Mutating a minibinder against an Atg16 domain protein

The target is an autophagy-related protein 16 domain-containing protein from leotiomyceta, a group of fungi, and the sequence used may be just one domain of it. The starting binder sits against a helical stretch near its C-terminus.

Target sequence: MAKWREDYYAGLVARDEREQANSNLYDAYTRLADRIATNNALVNRQQTQVSTEVAGNPVFPKRASTPSQQQPQNSSAGAGAASQNVLLAARADLAAAQRSRSELQEQLTRTTTELDKLKSKTQQDSRRIASLEGERMHLTLRLKDRDEELRGKAKLLDVRERSITWFKASTN

The starting design is a minibinder of 71 residues in four helices: MYEELIERQKELGSSEALIELMEQLDIVFGTGDVKKIRSGIEMIPEVVDPFSLSEQRVLLYMAAEQMRRIQ

A model of the two together, with the target as the first chain:
């Protein structure tokens, strides 16, 4: 009986802890989704800015895609230098945003998996609590039946004691 | 006086408390002593509640019969 009550109470505590953990993970979901949406908006803005800069200026031939510490030669006239710096900055921002999106997507995947695991454990705990509640109800009914039986026997013993006392007084 | 009634209750499986009470009452009622018979009749309501309804009817039957006898 005492062990059953300890197990039941422990099950309730475990369920409450998992429900709090699920709430925390839902909050984390919301923050991650907001960050992904912000990152996607930044990527779209940078892609639009790159397209605008290309359409608005005649630009140098294609830029070197590999970093280099040496400038092997001057490009043609310097009219494109400011436009080239804007395009390089926008491409760097785009690349950083794309990396950030990838990292956030991986984090979202890991958080989703953990949430699913916690939900499964919460469901398991709920089933165990229900099973223990059924056992408690069964044992309570058995105790009630035993108590009623004992009360009946005690009343009959009282009758026997009172009748014997009367009988002795009546036969003396 | 109540020997057959007591035997009937034993056959029906009535409680030991009932059988003992009936045997005690049978002895006292058999004395013919009005004061003792009256005390037995007056005791029955005091102890009847724990018995089953069928057992209570037997005790009340004995009480009613003896009450008519001593009026």
């Amino acid at each position: 009986m005492a062990k059953w009550r300890e197990d039941y109470y422990a099950g309730l505590v475990a369920r409450d802890e998992r429900e709090q953990a699920n709430s925390n993970l839902y909050d984390a979901y919301t923050r991650l989704a907001d960050r992904i949406a912000t990152n996607n908006a930044l990527v779209n803005r940078q892609q639009t800015q790159v397209s605008t800069e290309v359409a608005g200026n005649p630009v140098f031939p294609k830029r070197a895609s590999t970093p280099s510490q040496q400038q092997p030669q001057n490009s043609s006239a310097g009219a494109g230098a400011a436009s080239q710096n804007v395009l390089l900055a926008a491409r760097a921002d785009l690349a950083a945003a794309q990396r950030s999106r990838s990292e956030l997507q991986e984090q979202l995947t890991r958080t989703t998996t953990e949430l699913d695991k916690l939900k499964s454990k919460t469901q398991q705990d709920s089933r165990r609590i229900a099973s223990l509640e059924g056992e408690r109800m069964h044992l309570t009914l058995r105790l009630k039946d035993r108590d009623e039986e004992l009360r009946g026997k005690a009343k009959l013993l009282d009758v026997r004691e009172r009748s014997i006392t009367w009988f002795k007084a009546s036969t003396n | 006086m109540y020997e057959e009634l007591i035997e009937r209750q034993k056959e029906l499986g009535s409680s030991e408390a009932l059988i003992e009470l009936m045997e005690q009452l049978d002895i006292v009622f058999g004395t013919g002593d009005v004061k003792k018979i009256r005390s037995g009749i007056e005791m029955i309501p005091e102890v009847v509640d724990p018995f089953s309804l069928s057992e209570q009817r037997v005790l009340l039957y004995m009480a009613a019969e003896q009450m008519r006898r001593i009026q």

On the target, that stretch offers the nonpolar L156 and V159, the aromatic W166 and F167, and the positively charged R160 and R162. All structures here are computed, and whether binding rises or falls is a prediction that no measurement has checked. Each round mutates the best design so far, called the parent, and is compared with it.

What does A17M/K36E do, with one mutation in the binder's helix 2 and one in helix 3? The modelled interface deteriorates. Alanine 17 packs against the target's L156 and R160, and the longer methionine reaches L157 too. Lysine 36 hydrogen bonds to the backbone of target S170, and glutamate still bonds to that residue. However, the binder's E16 loses its salt bridge to target R160. That loss may outweigh the added packing, though neither mutation can be blamed alone. The starting design remains the parent.

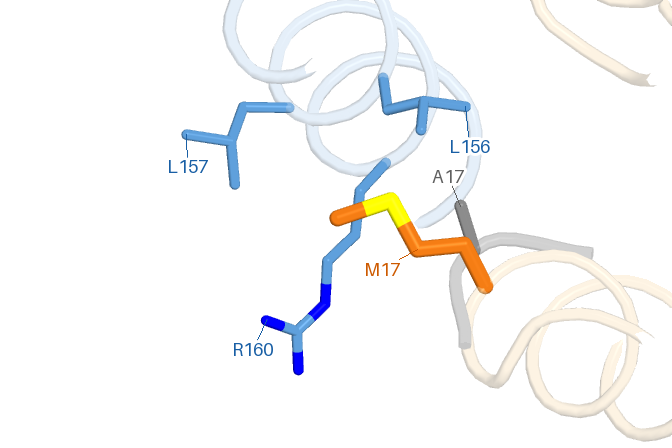
A17M beside target L156, L157 and R160, with the old side chain in gray, the new one in orange and target residues in blue. Here and below, any dashes link polar atoms that lie close in one sampled model; the description keeps to bonds found in a majority of the models.

Can helix 2 take a charge through V28E? The modelled interface deteriorates sharply. Valine lies against the target's W166, F167 and S170, whereas the glutamate variant cannot be placed reliably. A carboxylate pressed against aromatic rings would probably shed water without finding a compensating charge. The parent keeps V28.

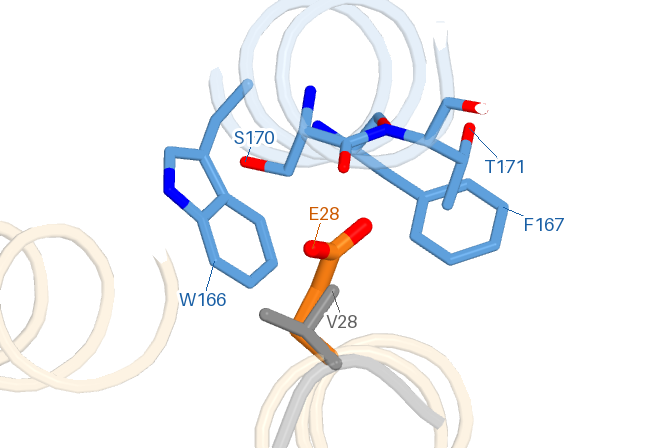
V28E laid onto the parent's pose, near target W166, F167, S170 and T171.

What about P50G, in the loop after helix 3? The modelled interface deteriorates, and the mutation is dropped. The proline ring rests on the target's K155, L156 and V159, while the glycine version has no dependable pose. Glycine removes the ring and frees the backbone, so it plausibly costs both packing and loop shape.

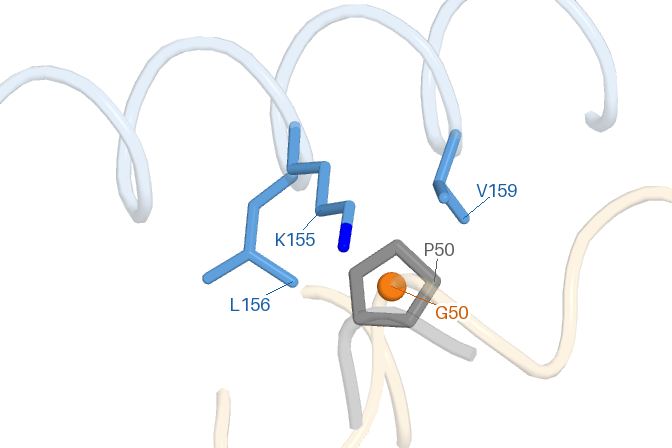
P50G with target K155, L156 and V159.

How does E46K/V47L fare at the end of helix 3? The modelled interface holds about steady. Lysine 46 gives up glutamate's salt bridge to target R162 but keeps the backbone hydrogen bond to it. Leucine 47 covers the target's V159 and R162, as valine does, and adds S163. Either the salt bridge matters little or the extra packing offsets its loss. With no gain, the parent stays.

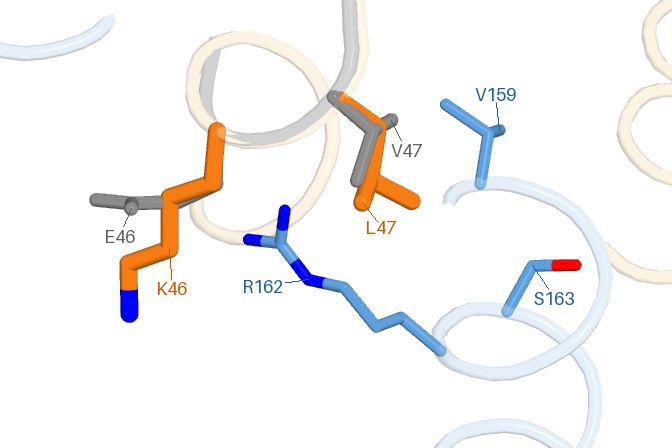
E46K/V47L near target V159, R162 and S163, with the old binder laid onto the new pose.

Does a long, flexible side chain suit the loop, as in P50M? The modelled interface deteriorates severely. Proline's contacts with target K155, L156 and V159 give way to an uncertain docking. Methionine has ample nonpolar surface, which suggests that the position depends on proline's compact shape or backbone restraint. The proline is kept.

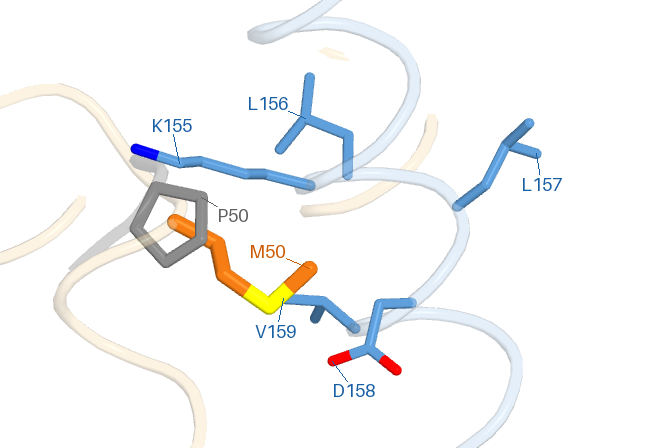
P50M laid onto the parent's pose, beside target residues K155 through V159.

What happens with the polar but uncharged V28N? The modelled interface deteriorates, so this too is set aside. Asparagine still touches target W166 but loses valine's contacts with F167 and S170, and the binder's K36 lets go of S170 as well. An amide seems a poor match for this aromatic patch, though a less disruptive one than glutamate's charge.

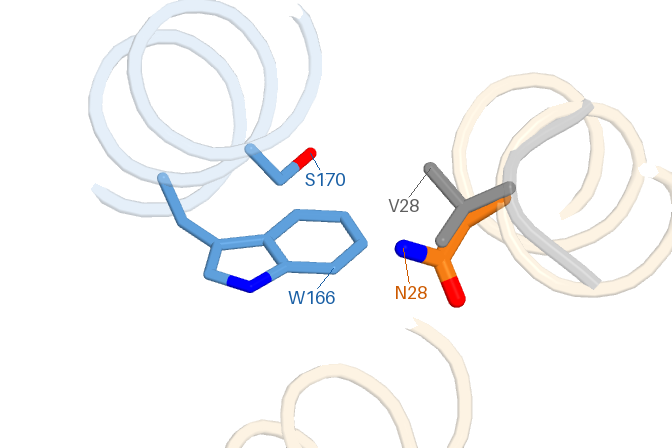
V28N near target W166 and S170, with the old binder laid onto the new pose.

Is there a place for I27W/E46I, in helices 2 and 3? The modelled interface deteriorates greatly, leaving the parent in place. Isoleucine 27 normally packs on target F167 and glutamate 46 pairs with target R162, but the variant yields no trustworthy complex. Tryptophan may be too bulky, or the branched isoleucine may disturb the end of helix 3. This round cannot separate the two.

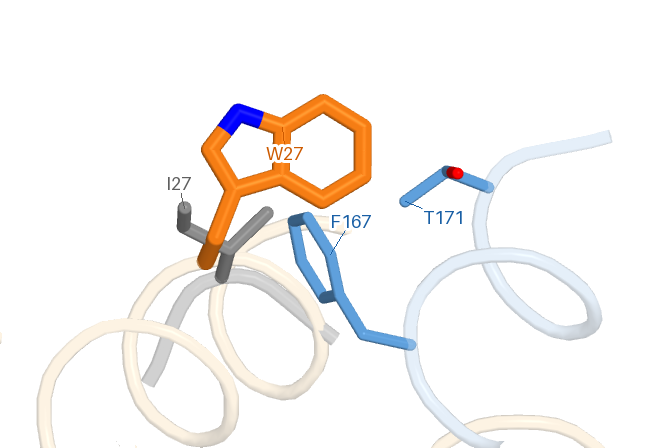
I27W with target F167 and T171.

What follows from E11A/E16P, in helices 1 and 2? The modelled interface deteriorates, and the pair is discarded. Position 11 makes no lasting contact with the target before or after. At position 16, proline abandons the salt bridge to target R160 and makes no stable contact in its place. That is the likelier cause, although an indirect effect of E11A is possible.

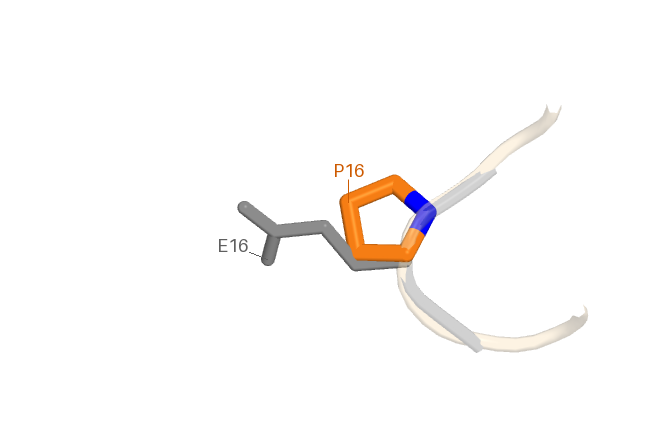
E16P with the old binder laid onto the new pose, and no target residue close enough to draw.

How about I27N/K36R, which changes polarity in helix 2 and preserves charge in helix 3? Again the modelled interface deteriorates. Asparagine 27 still meets target F167, and arginine 36 retains lysine's packing and hydrogen bond to the backbone of target S170. The contacts therefore do not explain the result, though an amide may be a poorer partner for an aromatic ring. Neither mutation is kept.

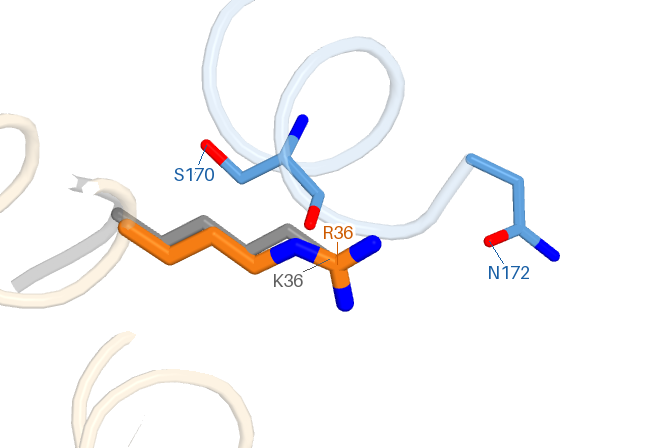
K36R with target S170 and N172.

Does V28L, a single added carbon, make a difference? The modelled interface deteriorates dramatically. Valine's fit against target W166, F167 and S170 is replaced by no clear binding pose. Since leucine is also nonpolar, the position appears to select for size and shape as well as chemistry. V28 stays.

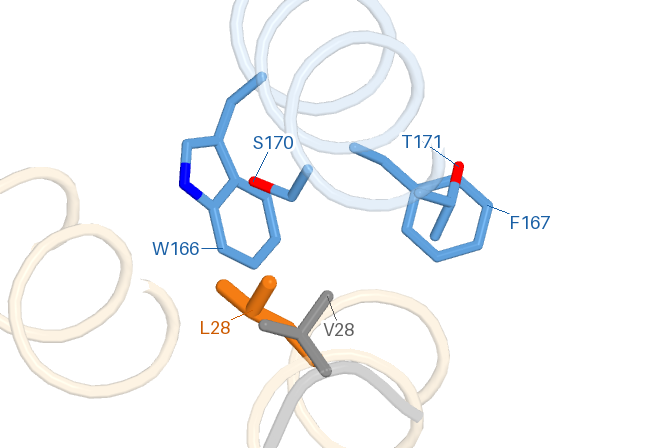
V28L laid onto the parent's pose, near target W166, F167, S170 and T171.

And leucine in the loop, P50L? Here the modelled interface deteriorates steeply, and the parent is unchanged. The model cannot settle on a placement, so nothing dependable replaces proline's packing on target K155, L156 and V159. Leucine and methionine both fare worse than glycine, suggesting that excess bulk adds to the cost of losing the ring.

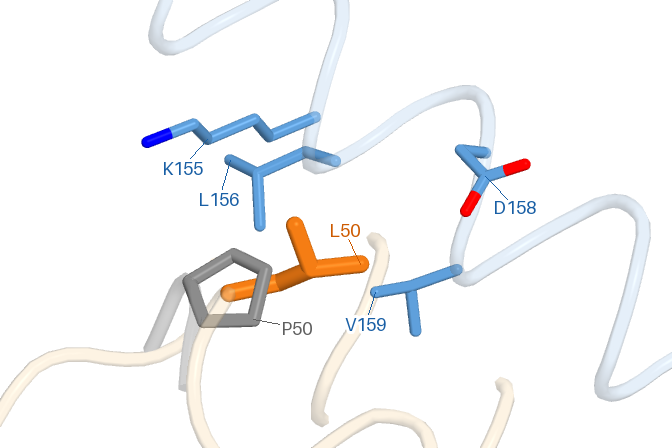
P50L laid onto the parent's pose, with target K155, L156, D158 and V159.

What does V47E do at the end of helix 3? The modelled interface deteriorates by a wide margin. Valine sits against the target's V159 and R162, and with glutamate the pose becomes unreliable despite the nearby positive charge. Given that leucine is tolerated here alongside E46K, covering V159 with a nonpolar group seems to be what counts. The parent retains valine.

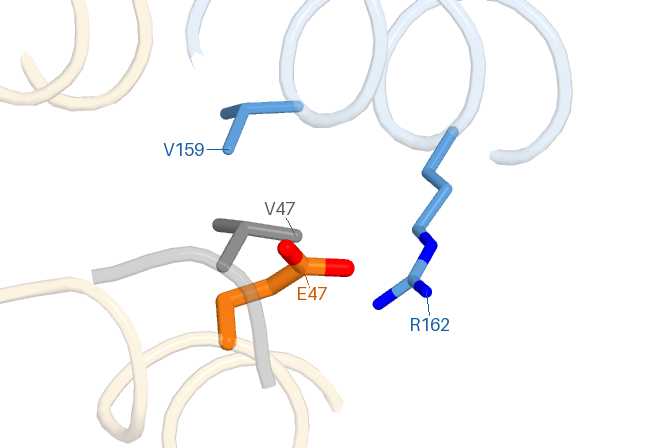
V47E with target V159 and R162.

Can helix 2 carry two leucines, E16L/I27L? The modelled interface deteriorates, and both are left behind. In the parent these positions supply a salt bridge to target R160 and packing on target F167, while the variant's placement is in doubt. Leucine cannot form that salt bridge, but its altered branching at position 27 could also contribute.

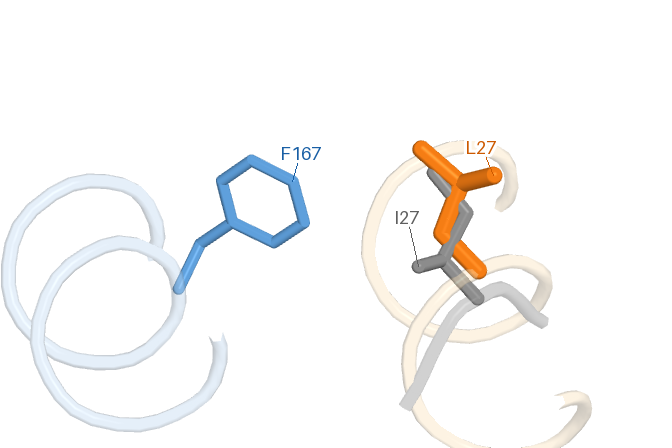
I27L with target F167.

What comes of R38Q/M43F, both in helix 3? The modelled interface improves, and this variant becomes the parent. Arginine 38 has no steady partner, whereas glutamine touches target A21, on a helical stretch near the N-terminus. Phenylalanine 43 keeps methionine's contacts with target S163 and W166 and adds R162, a plausible setting for an aromatic ring. Meanwhile the binder's Q24 loses its hydrogen bond to target S163, and its V28 and K36 stop packing on target S170. The gain belongs to the pair, since neither mutation is tested alone.

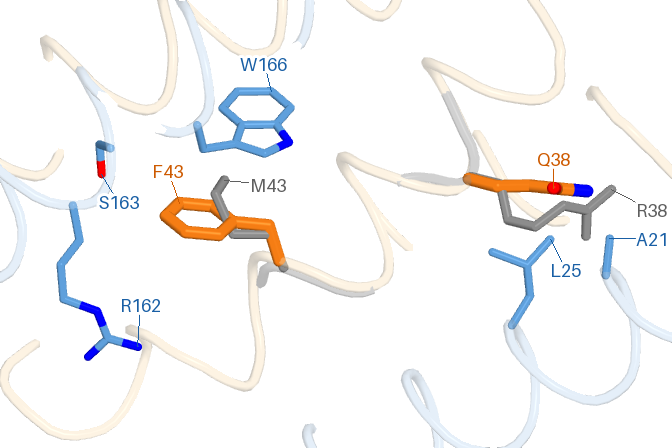
R38Q/M43F near target A21, L25, R162, S163 and W166, with the old binder laid onto the new pose.

How does this parent respond to F51H/I70V, in the loop and helix 4? The modelled interface deteriorates heavily, so neither is carried forward. Phenylalanine 51 covers the target's L156 and V159, isoleucine 70 only grazes target L25, and the variant has no convincing pose. Putting polar histidine on a nonpolar patch is the more probable culprit, but I70V may share the blame.

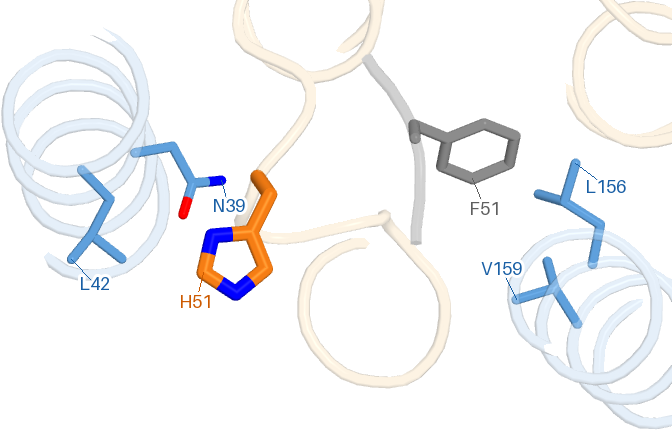
F51H laid onto the parent's pose, with target N39, L42, L156 and V159.

What about P45E, within helix 3? The modelled interface improves, and the mutation joins R38Q/M43F. Proline packs on target A28 and forms a backbone hydrogen bond with target R35. Glutamate keeps that bond, trades A28 for packing on R31, L32 and R35, and makes a salt bridge to R31. The binder's V34 gains contact with target A21 and L25, and its I37 with L25, while its V47 slips off target R162. The charge pairing probably helps, and removing proline may also let the helix lie more regularly.

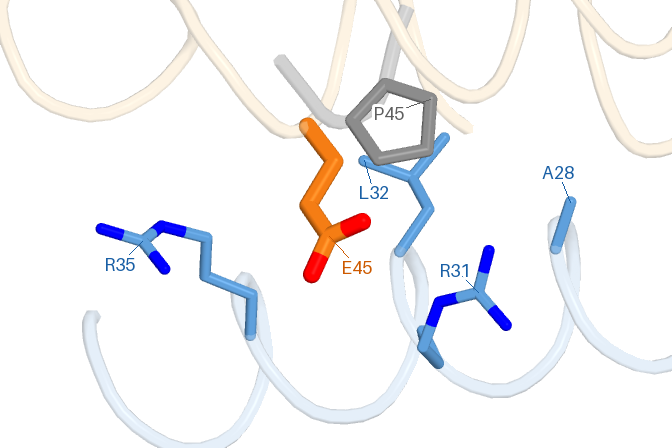
P45E with target A28, R31, L32 and R35.

The best design overall carries R38Q/M43F/P45E. Its modelled interface is confidently placed and far better than that of the start.

Final sequence: MYEELIERQKELGSSEALIELMEQLDIVFGTGDVKKIQSGIEFIEEVVDPFSLSEQRVLLYMAAEQMRRIQ

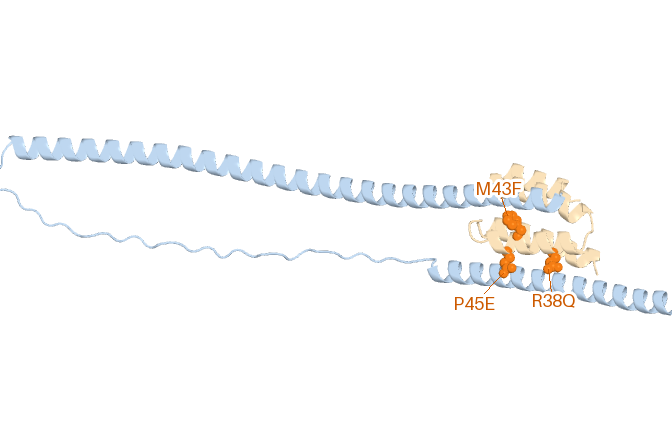
The whole final complex, with the target in pale blue, the binder in pale orange and the side chains that differ from the start as orange spheres.

So what does this target want? The predictions favor a binder that engages both of its helical stretches. On the C-terminal one, they favor a small nonpolar valine at binder position 28 against target W166 and F167, a nonpolar residue at 47 over V159, and proline at 50 against K155 and V159. Evidence from paired mutations also points to phenylalanine at 43 and 51, isoleucine at 27, and an acid at 16 facing target R160.

On the N-terminal stretch, the predictions favor glutamate at binder position 45 beside target R31, with glutamine at 38 supported only together with F43. The final model also lays the binder's I41, L60 and M67 along the nonpolar face formed by target L25, Y29, L32 and I36, and pairs its E42 and D49 with target R31 and R35, though no round mutates those positions. What the predictions disfavor most clearly is charge at binder positions 28 or 47, a larger or polar side chain at 28, and giving up the proline at 50.